Student: What stands out at this site on the UTRA domain-containing protein from Actinomadura?

Tutor: A phenylalanine in a target loop, beside a proline, with a short helix and several strands nearby. The structures and binding outcomes we discuss all come from computation, not measurement.

Student: The binder is a nanobody, and both chains are numbered sequentially, without an antibody scheme.

The target is: MTPKTELKQVEEIDPPDEVATRLDLPEGEKTLIRKRHMFADERPVQLAASYISMSIAGGVDIAFPDTGPTGLYERLAERGHRVVRFTEEIESRRPTDEEADFLRISSAQHVLEVVRLAYDRVGRPIEAVVNVFPSQLWKLTYEWAAEE

The starting nanobody is: QVQLQESGGGLVMTGGSLRLSCAVSGRIDDLLAVAWFRQAPGKEREFVSGMLLGVNRTYSADSVKDRFTISRDKTKNTVYLQMNSLKPEDTAVYYCAAAELTEDRNIYDAKDYDYWGQGTQVTVSS

Predicted starting complex, target first:
Amino acid sequence: MTPKTELKQVEEIDPPDEVATRLDLPEGEKTLIRKRHMFADERPVQLAASYISMSIAGGVDIAFPDTGPTGLYERLAERGHRVVRFTEEIESRRPTDEEADFLRISSAQHVLEVVRLAYDRVGRPIEAVVNVFPSQLWKLTYEWAAEE
Amino acid sequence: QVQLQESGGGLVMTGGSLRLSCAVSGRIDDLLAVAWFRQAPGKEREFVSGMLLGVNRTYSADSVKDRFTISRDKTKNTVYLQMNSLKPEDTAVYYCAAAELTEDRNIYDAKDYDYWGQGTQVTVSS
């Protein structure tokens, strides 16, 4: 399996209402979106959109897409926003037109939407990542430490 | 494909001002950044000032940040470099460059820019 990621968007936007709520954003606060399309063996398999409040994402360094998730979290930690906890919520839904077009599925098929929230040690939500998978081809597996 | 066309260079006295323009054509939505670099004779290209297009954030080399301002006119797809308080050491060919929206780009490094203009000469006389 040969993975490939295309970076599709790096932009300051008004977040979707659900994302704004999950990140506990003040009204009108904008987010940095980083949107990616992902492939395995040239087959489209996932969309991902990462959202971080602009008040946290601030500097050019965090907005720049030169790091993977580990590098981003290290830069956030250097600025006082160390991520220590994640949650995920999973929903089955119909795809948007964009999702169906990219994943090469019909609008009658379902996707799994997995929303991951990252929190710092005082419980502030730092990042929301909205992942979208074609549900008929994916199994989600979770592993975590039994403590904390 | 993206094409870049610089204009606005010329001869100016020490202490003077110039505004460079970079007209961007093609698939602009596919770009991460537009930046200005400069190259004096016998020297390597050096970063001057740039803009991350999606977040409308600017970044500049320390040597110019108090004198040079980068801006953008989205309706004309043009990026400007306003150069004030020019000094003889600012004499160089100025290049507009654009980086594709891809992973692992160092926005300060000329090697990570995919598209380049032809350059415009700026000469600052005493």

How do they meet?

Tutor: That phenylalanine is target Phe64, contacted by the binder's Leu32 in CDR1 and Ile107 in CDR3. In CDR2, Leu52 and Tyr59 rest on target Val60, while Gly54, Val55 and Arg57 meet target Glu12. In CDR3, Leu101 lies along a target strand and Glu103 pairs with target Arg36. Every substitution is in the binder, made on the parent sequence, meaning the best design so far.

Student: What happens with G54I+R105K+I107V?

Tutor: This design is much less likely to bind, by the model, which cannot place it reliably. In the parent, binder Gly54 makes a backbone hydrogen bond with target Glu12, while Arg105 grazes target Phe64 and Ile107 leans on it. A branched side chain may crowd the close backbone approach at 54, but the substitutions are not tested separately.

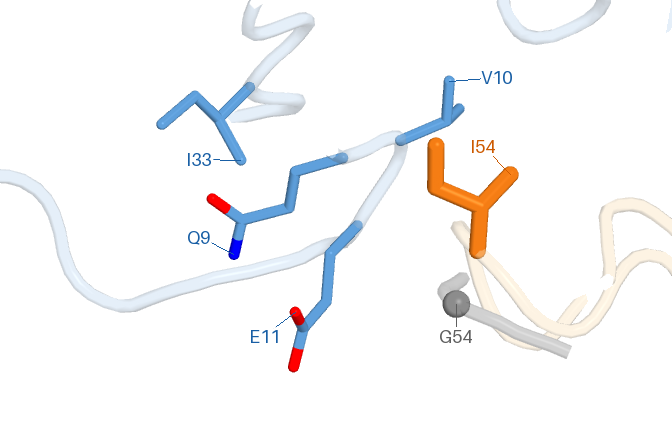
G54I laid onto the parent's pose near target Val10 and Glu11, with the old side chain gray, the new one orange and target residues blue. These views use one predicted model apiece and draw its polar contacts as dashes; the discussion ignores those that don't recur across predictions.

Student: And G54N+R105G?

Tutor: The predicted chance of binding falls sharply, again without a dependable pose. Binder Arg105 has little contact to lose, so I suspect position 54. Glycine, having no side chain, may let the backbone reach target Glu12 where even polar asparagine cannot fit.

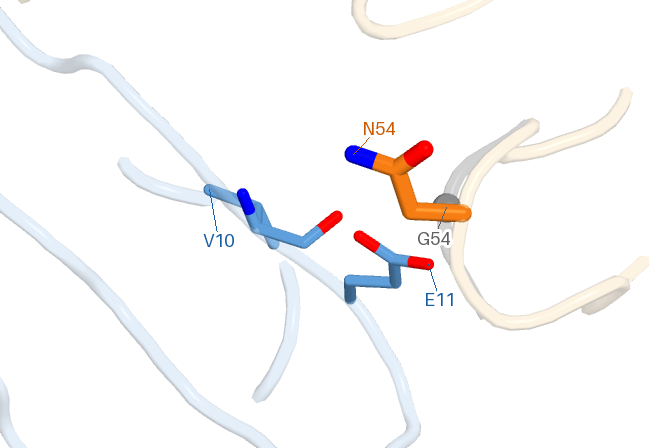
G54N laid onto the parent's pose beside target Val10 and Glu11.

Student: How does L52I+R105V fare?

Tutor: It is more likely to bind, by the model, and becomes the parent sequence. Binder residue 52 shifts from target Val60 to Ile62, and Val105 brushes target Ala63, Phe64 and Pro65. Binder Leu32 gains target Val10, and binder Arg57 gains a hydrogen bond to the backbone of target Ala57. Branched hydrophobic residues plausibly suit this nonpolar patch, though neither substitution can claim the credit alone.

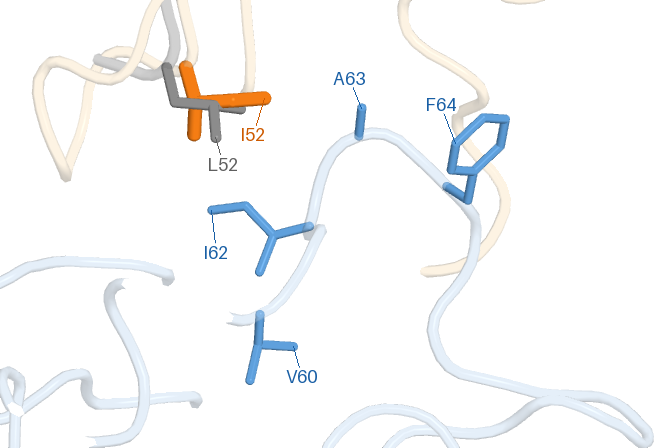
L52I among target Val60, Ile62, Ala63 and Phe64.

Student: What about E103Y+I107M?

Tutor: The model rates it less likely to bind. Binder Glu103 forms a salt bridge with target Arg36, whereas tyrosine only skims target Thr5 and Leu7. Binder Leu101 also loses target Val10. Met107 keeps isoleucine's contacts with target Ala63, so the lost charge pair is the likelier cause, even though the glutamate sits near the like charge of target Asp66.

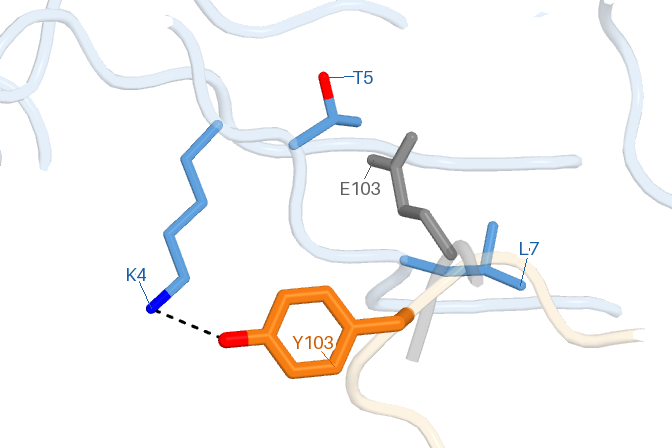
E103Y near target Lys4, Thr5 and Leu7, with the old binder laid onto the new pose.

Student: What does R57Y+Y108M do?

Tutor: Binding becomes far less likely in the prediction, and no trustworthy arrangement emerges. In the parent, binder Arg57 hydrogen-bonds to the backbone of target Ala57, Gly58 and Val60, and binder Tyr108 covers target Ala63 and Phe64. Tyrosine cannot reproduce arginine's spread of donors, and methionine lacks a flat ring. Either loss could matter.

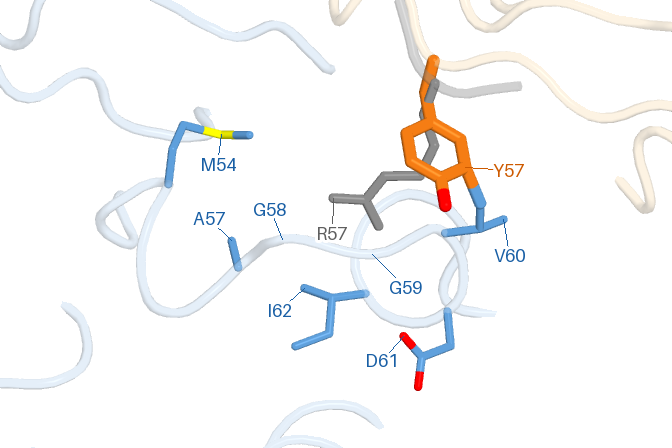
R57Y beside the target stretch from Ala57 to Ile62.

Student: And D29S+I107P?

Tutor: By the model, this one is more likely to bind, so it is the new parent sequence. Binder position 29, in CDR1, has no lasting contact either way. Pro107 gives up isoleucine's backbone hydrogen bond with target Ala63 and settles against Phe64. Binder Ile52 gains target Phe64, Val55 gains target Ala63, and binder Leu32 trades target Val10 for Pro65, while Arg57 loses some contacts. Proline may stiffen CDR3 and suit the aromatic ring, but the serine could contribute too.

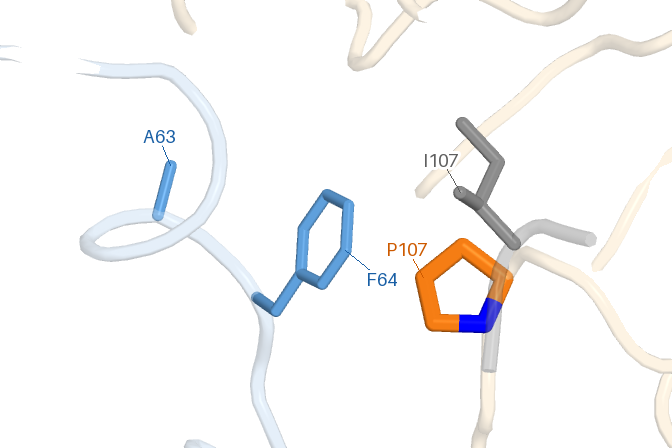
I107P next to target Ala63 and Phe64.

Student: What comes of V55I+N56D+D104G?

Tutor: A design predicted to be less likely to bind. Binder Val55 touches target Glu11, Glu12 and Ala63; isoleucine keeps the glutamates but loses the alanine. Binder positions 56 and 104 stay off the target. Although binder Glu103 gains a salt bridge with target Arg34, Tyr59 and Tyr108 both leave target Phe64, and binder Leu32 leaves Pro65. The longer side chain may nudge the binder off that loop.

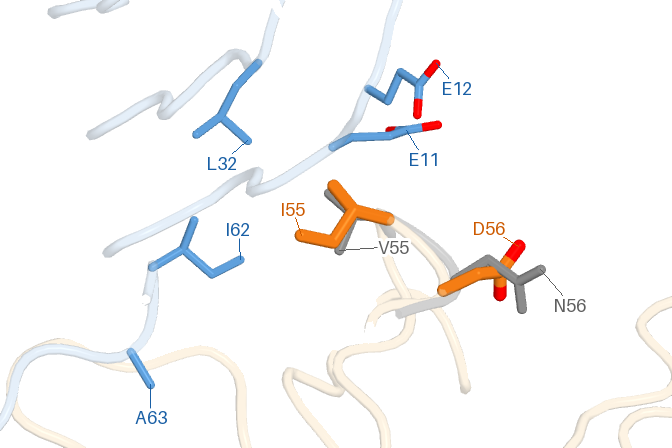
V55I and N56D near target Glu11, Glu12, Leu32 and Ala63.

Student: And just V55I+D104G?

Tutor: It too is less likely to bind than the parent, by the model, so N56D is not needed for a decline. Binder Ile55 again misses target Ala63, and Gly104 only grazes target Pro65. Binder Leu32 gains target Val10, but Arg57 loses target Val60, and Glu103 sits less snugly against target Thr5 and Arg36.

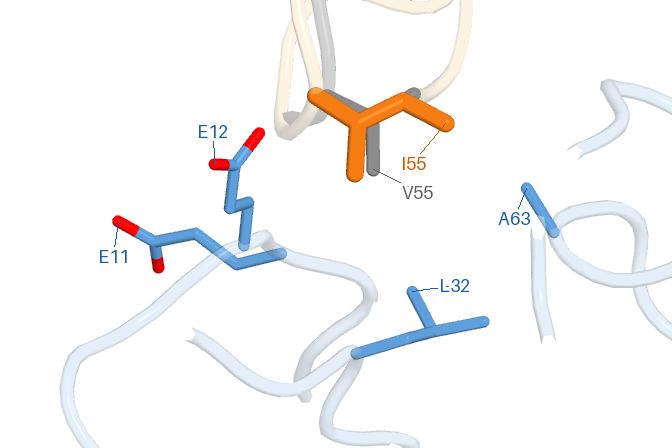
V55I with target Glu11, Glu12, Leu32 and Ala63.

Student: How about V55I+D114N?

Tutor: The modelled likelihood of binding drops. Binder residue 114, in CDR3, makes no persistent contact before or after. This time Ile55 retains target Ala63, so losing that contact cannot be the whole explanation. The visible cost is binder Tyr59 parting from target Phe64.

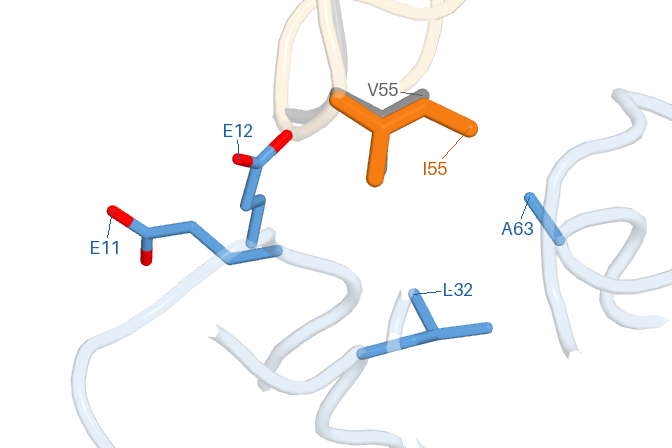
V55I beside target Glu11, Glu12 and Ala63.

Student: What of D30E+V55I+E100R?

Tutor: The model makes it less likely to bind. Binder positions 30 and 100, in CDR1 and CDR3, do not engage the target in either form. Ile55 lacks valine's contact with target Ala63, and binder Glu103 slips off target Leu7, although binder Leu32 picks up target Val10.

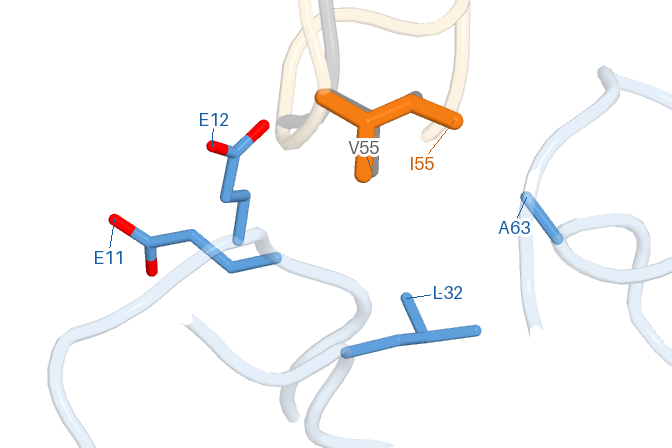
V55I near target Glu11, Glu12 and Ala63.

Student: And V55I+A110P?

Tutor: Binding is again predicted to be less likely. Binder position 110, in CDR3, remains clear of the target. Binder Ile55 loses target Ala63, Arg57 loses Val60, Tyr59 loses Phe64, and Leu32 exchanges Pro65 for Val10. V55I never appears alone, but its recurrence with different partners suggests that the smaller valine fits better.

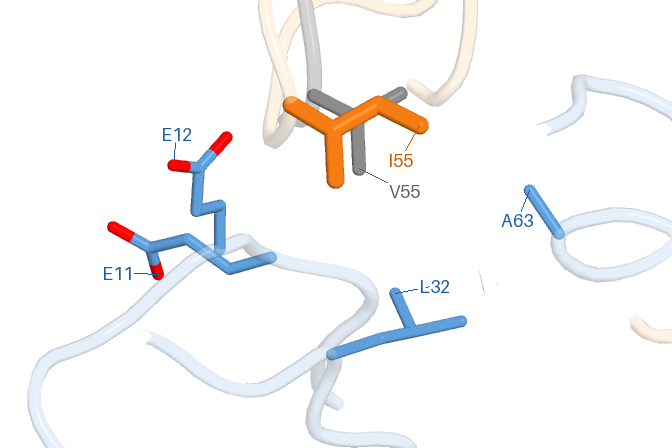
V55I amid target Glu11, Glu12, Leu32 and Ala63.

Student: What happens with G54V+R57E+Y59I?

Tutor: It is far less likely to bind, by the model, and its placement is uncertain. In the parent, binder Gly54 bonds to the backbone of target Glu12, Arg57 bonds to that of Gly58, and Tyr59 spans target Val60 and Phe64. This design adds bulk, turns a hydrogen-bond donor into an acid and removes a ring, and any of these could disrupt CDR2.

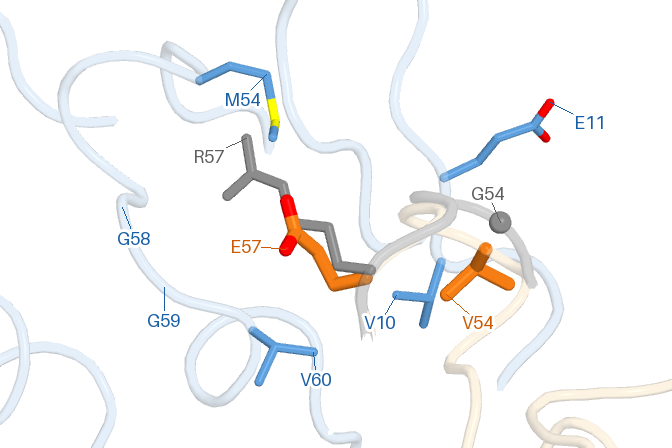
R57E and G54V laid onto the parent's pose near target Val10, Glu11, Gly58 and Val60.

Student: And Y59R+L101F?

Tutor: Its predicted prospects of binding are much poorer, with no credible pose. Arginine puts a charge where binder Tyr59 meets the nonpolar target Val60 and Phe64. Binder Leu101 fits along the target strand from Leu7 to Val10, where a rigid phenyl ring may be too large. The two effects cannot be separated.

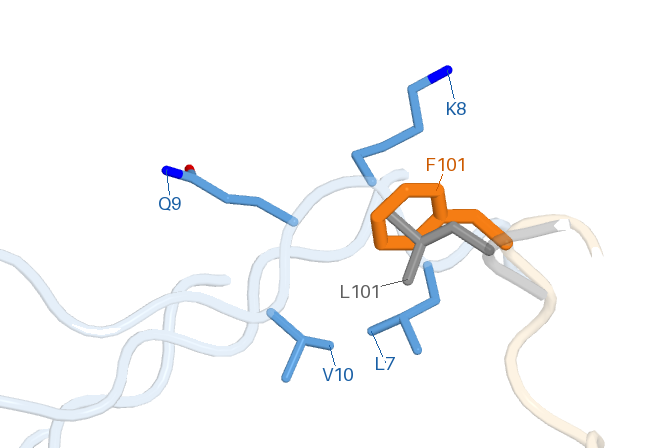
L101F against target Leu7, Lys8, Gln9 and Val10.

Student: How does A99L+E100R+T102A do?

Tutor: The model finds it more likely to bind, and it takes over as the parent sequence. Of these CDR3 residues, 99 and 100 hold no regular contact, and Ala102 touches target Leu7 and Pro65 as lightly as threonine does. Binder Leu32 adds target Val10, and Pro107 adds target Pro65. The loop may be better shaped, but direct contacts do not explain the gain. E100R also appears in the less favored D30E+V55I+E100R, so its own effect is unclear.

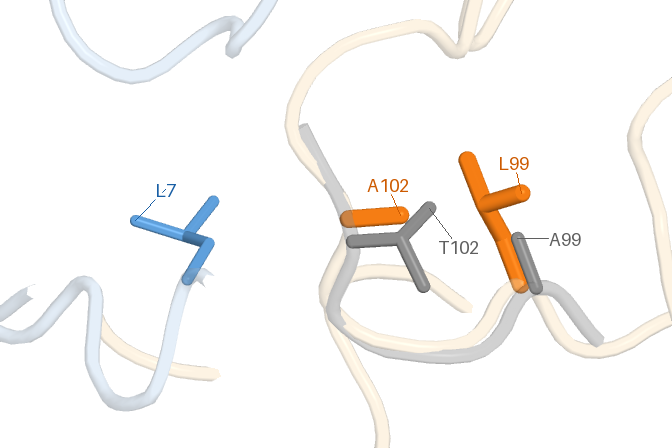
T102A and A99L, with target Leu7.

Student: What about L101P+Y108W?

Tutor: That is much less likely to bind, according to the model, which finds no convincing complex. Proline shortens the reach of binder Leu101 toward target Leu7, Gln9 and Val10, and constrains the backbone. Tryptophan may be too broad where binder Tyr108 meets target Phe64. Either could be responsible.

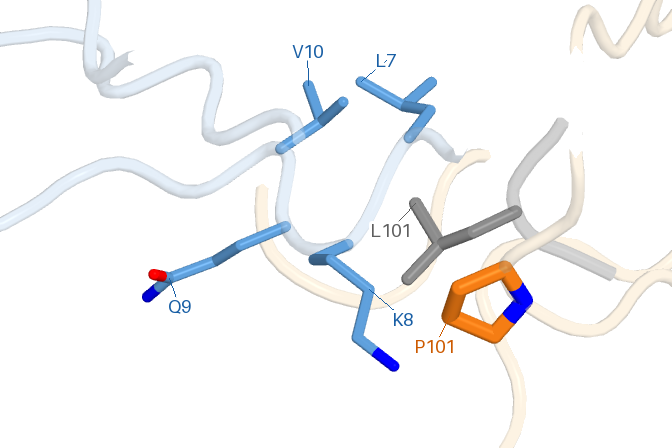
L101P beside the target strand from Leu7 to Val10.

Student: And V55K+A102F+V105W?

Tutor: The computed likelihood of binding plunges, and the pose is unresolved. Lysine might seem suited to target Glu11 and Glu12, but binder Val55 lies closely against them and Ala63, perhaps leaving little room. Binder Ala102 and Val105 only brush target Pro65, yet light contact need not mean there is space for large rings.

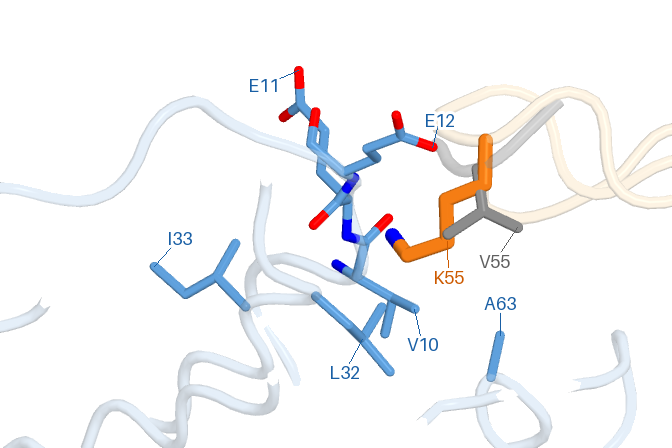
V55K laid onto the parent's pose near target Glu11, Glu12 and Ala63.

Student: What does L32I+A102G give?

Tutor: A design far less likely to bind, by the model. Binder Ile32 keeps leucine's contacts with target Val10 and Pro65, and Gly102 still skims target Leu7 and Pro65. Binder Leu101 does lose target Val10, but that hardly explains so large a fall. Altered branching in CDR1 or a looser CDR3 might contribute.

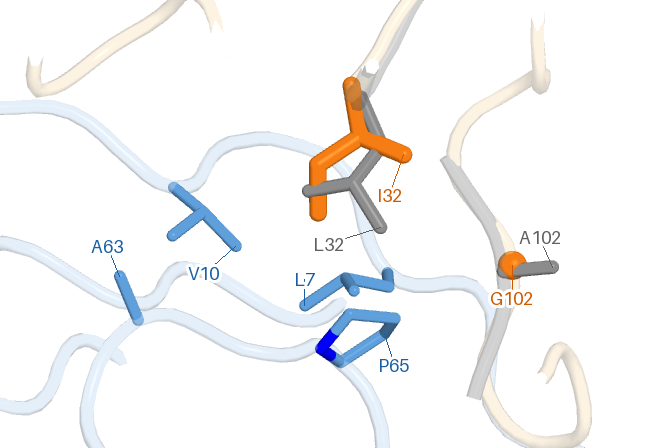
L32I and A102G near target Leu7, Val10, Ala63 and Pro65.

Student: Which design is best overall?

Tutor: The one carrying D29S+L52I+A99L+E100R+T102A+R105V+I107P. It is predicted to be far more likely to bind than the start, with a confidently modelled interface.

Its sequence is: QVQLQESGGGLVMTGGSLRLSCAVSGRISDLLAVAWFRQAPGKEREFVSGMILGVNRTYSADSVKDRFTISRDKTKNTVYLQMNSLKPEDTAVYYCAALRLAEDVNPYDAKDYDYWGQGTQVTVSS

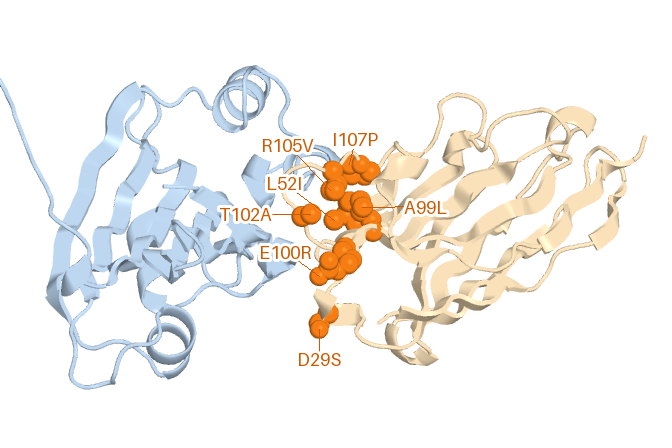
The final complex, with the target pale blue, the binder pale orange and side chains that differ from the start as orange spheres.

Student: So what does this target want from a binder?

Tutor: The predictions favor a close nonpolar fit around target Val60, Phe64 and Pro65, supplied by binder Leu32, Ile52, Tyr59, Pro107 and Tyr108. Along the target strands, they favor leucine at binder position 101 against Leu7 and Val10, and glycine at 54 and compact valine at 55 beside Glu12. The favored polar anchors are binder Arg57, donating to the backbone of target Gly58, and binder Glu103, pairing with target Arg36.

Since the substitutions come in groups, the cautions are inferences. The predictions argue against a side chain at binder position 54, anything larger than valine at 55, large rings at 101, 102 or 105, and replacing either tyrosine or either polar anchor. Even conservative changes such as L32I+A102G deserve care.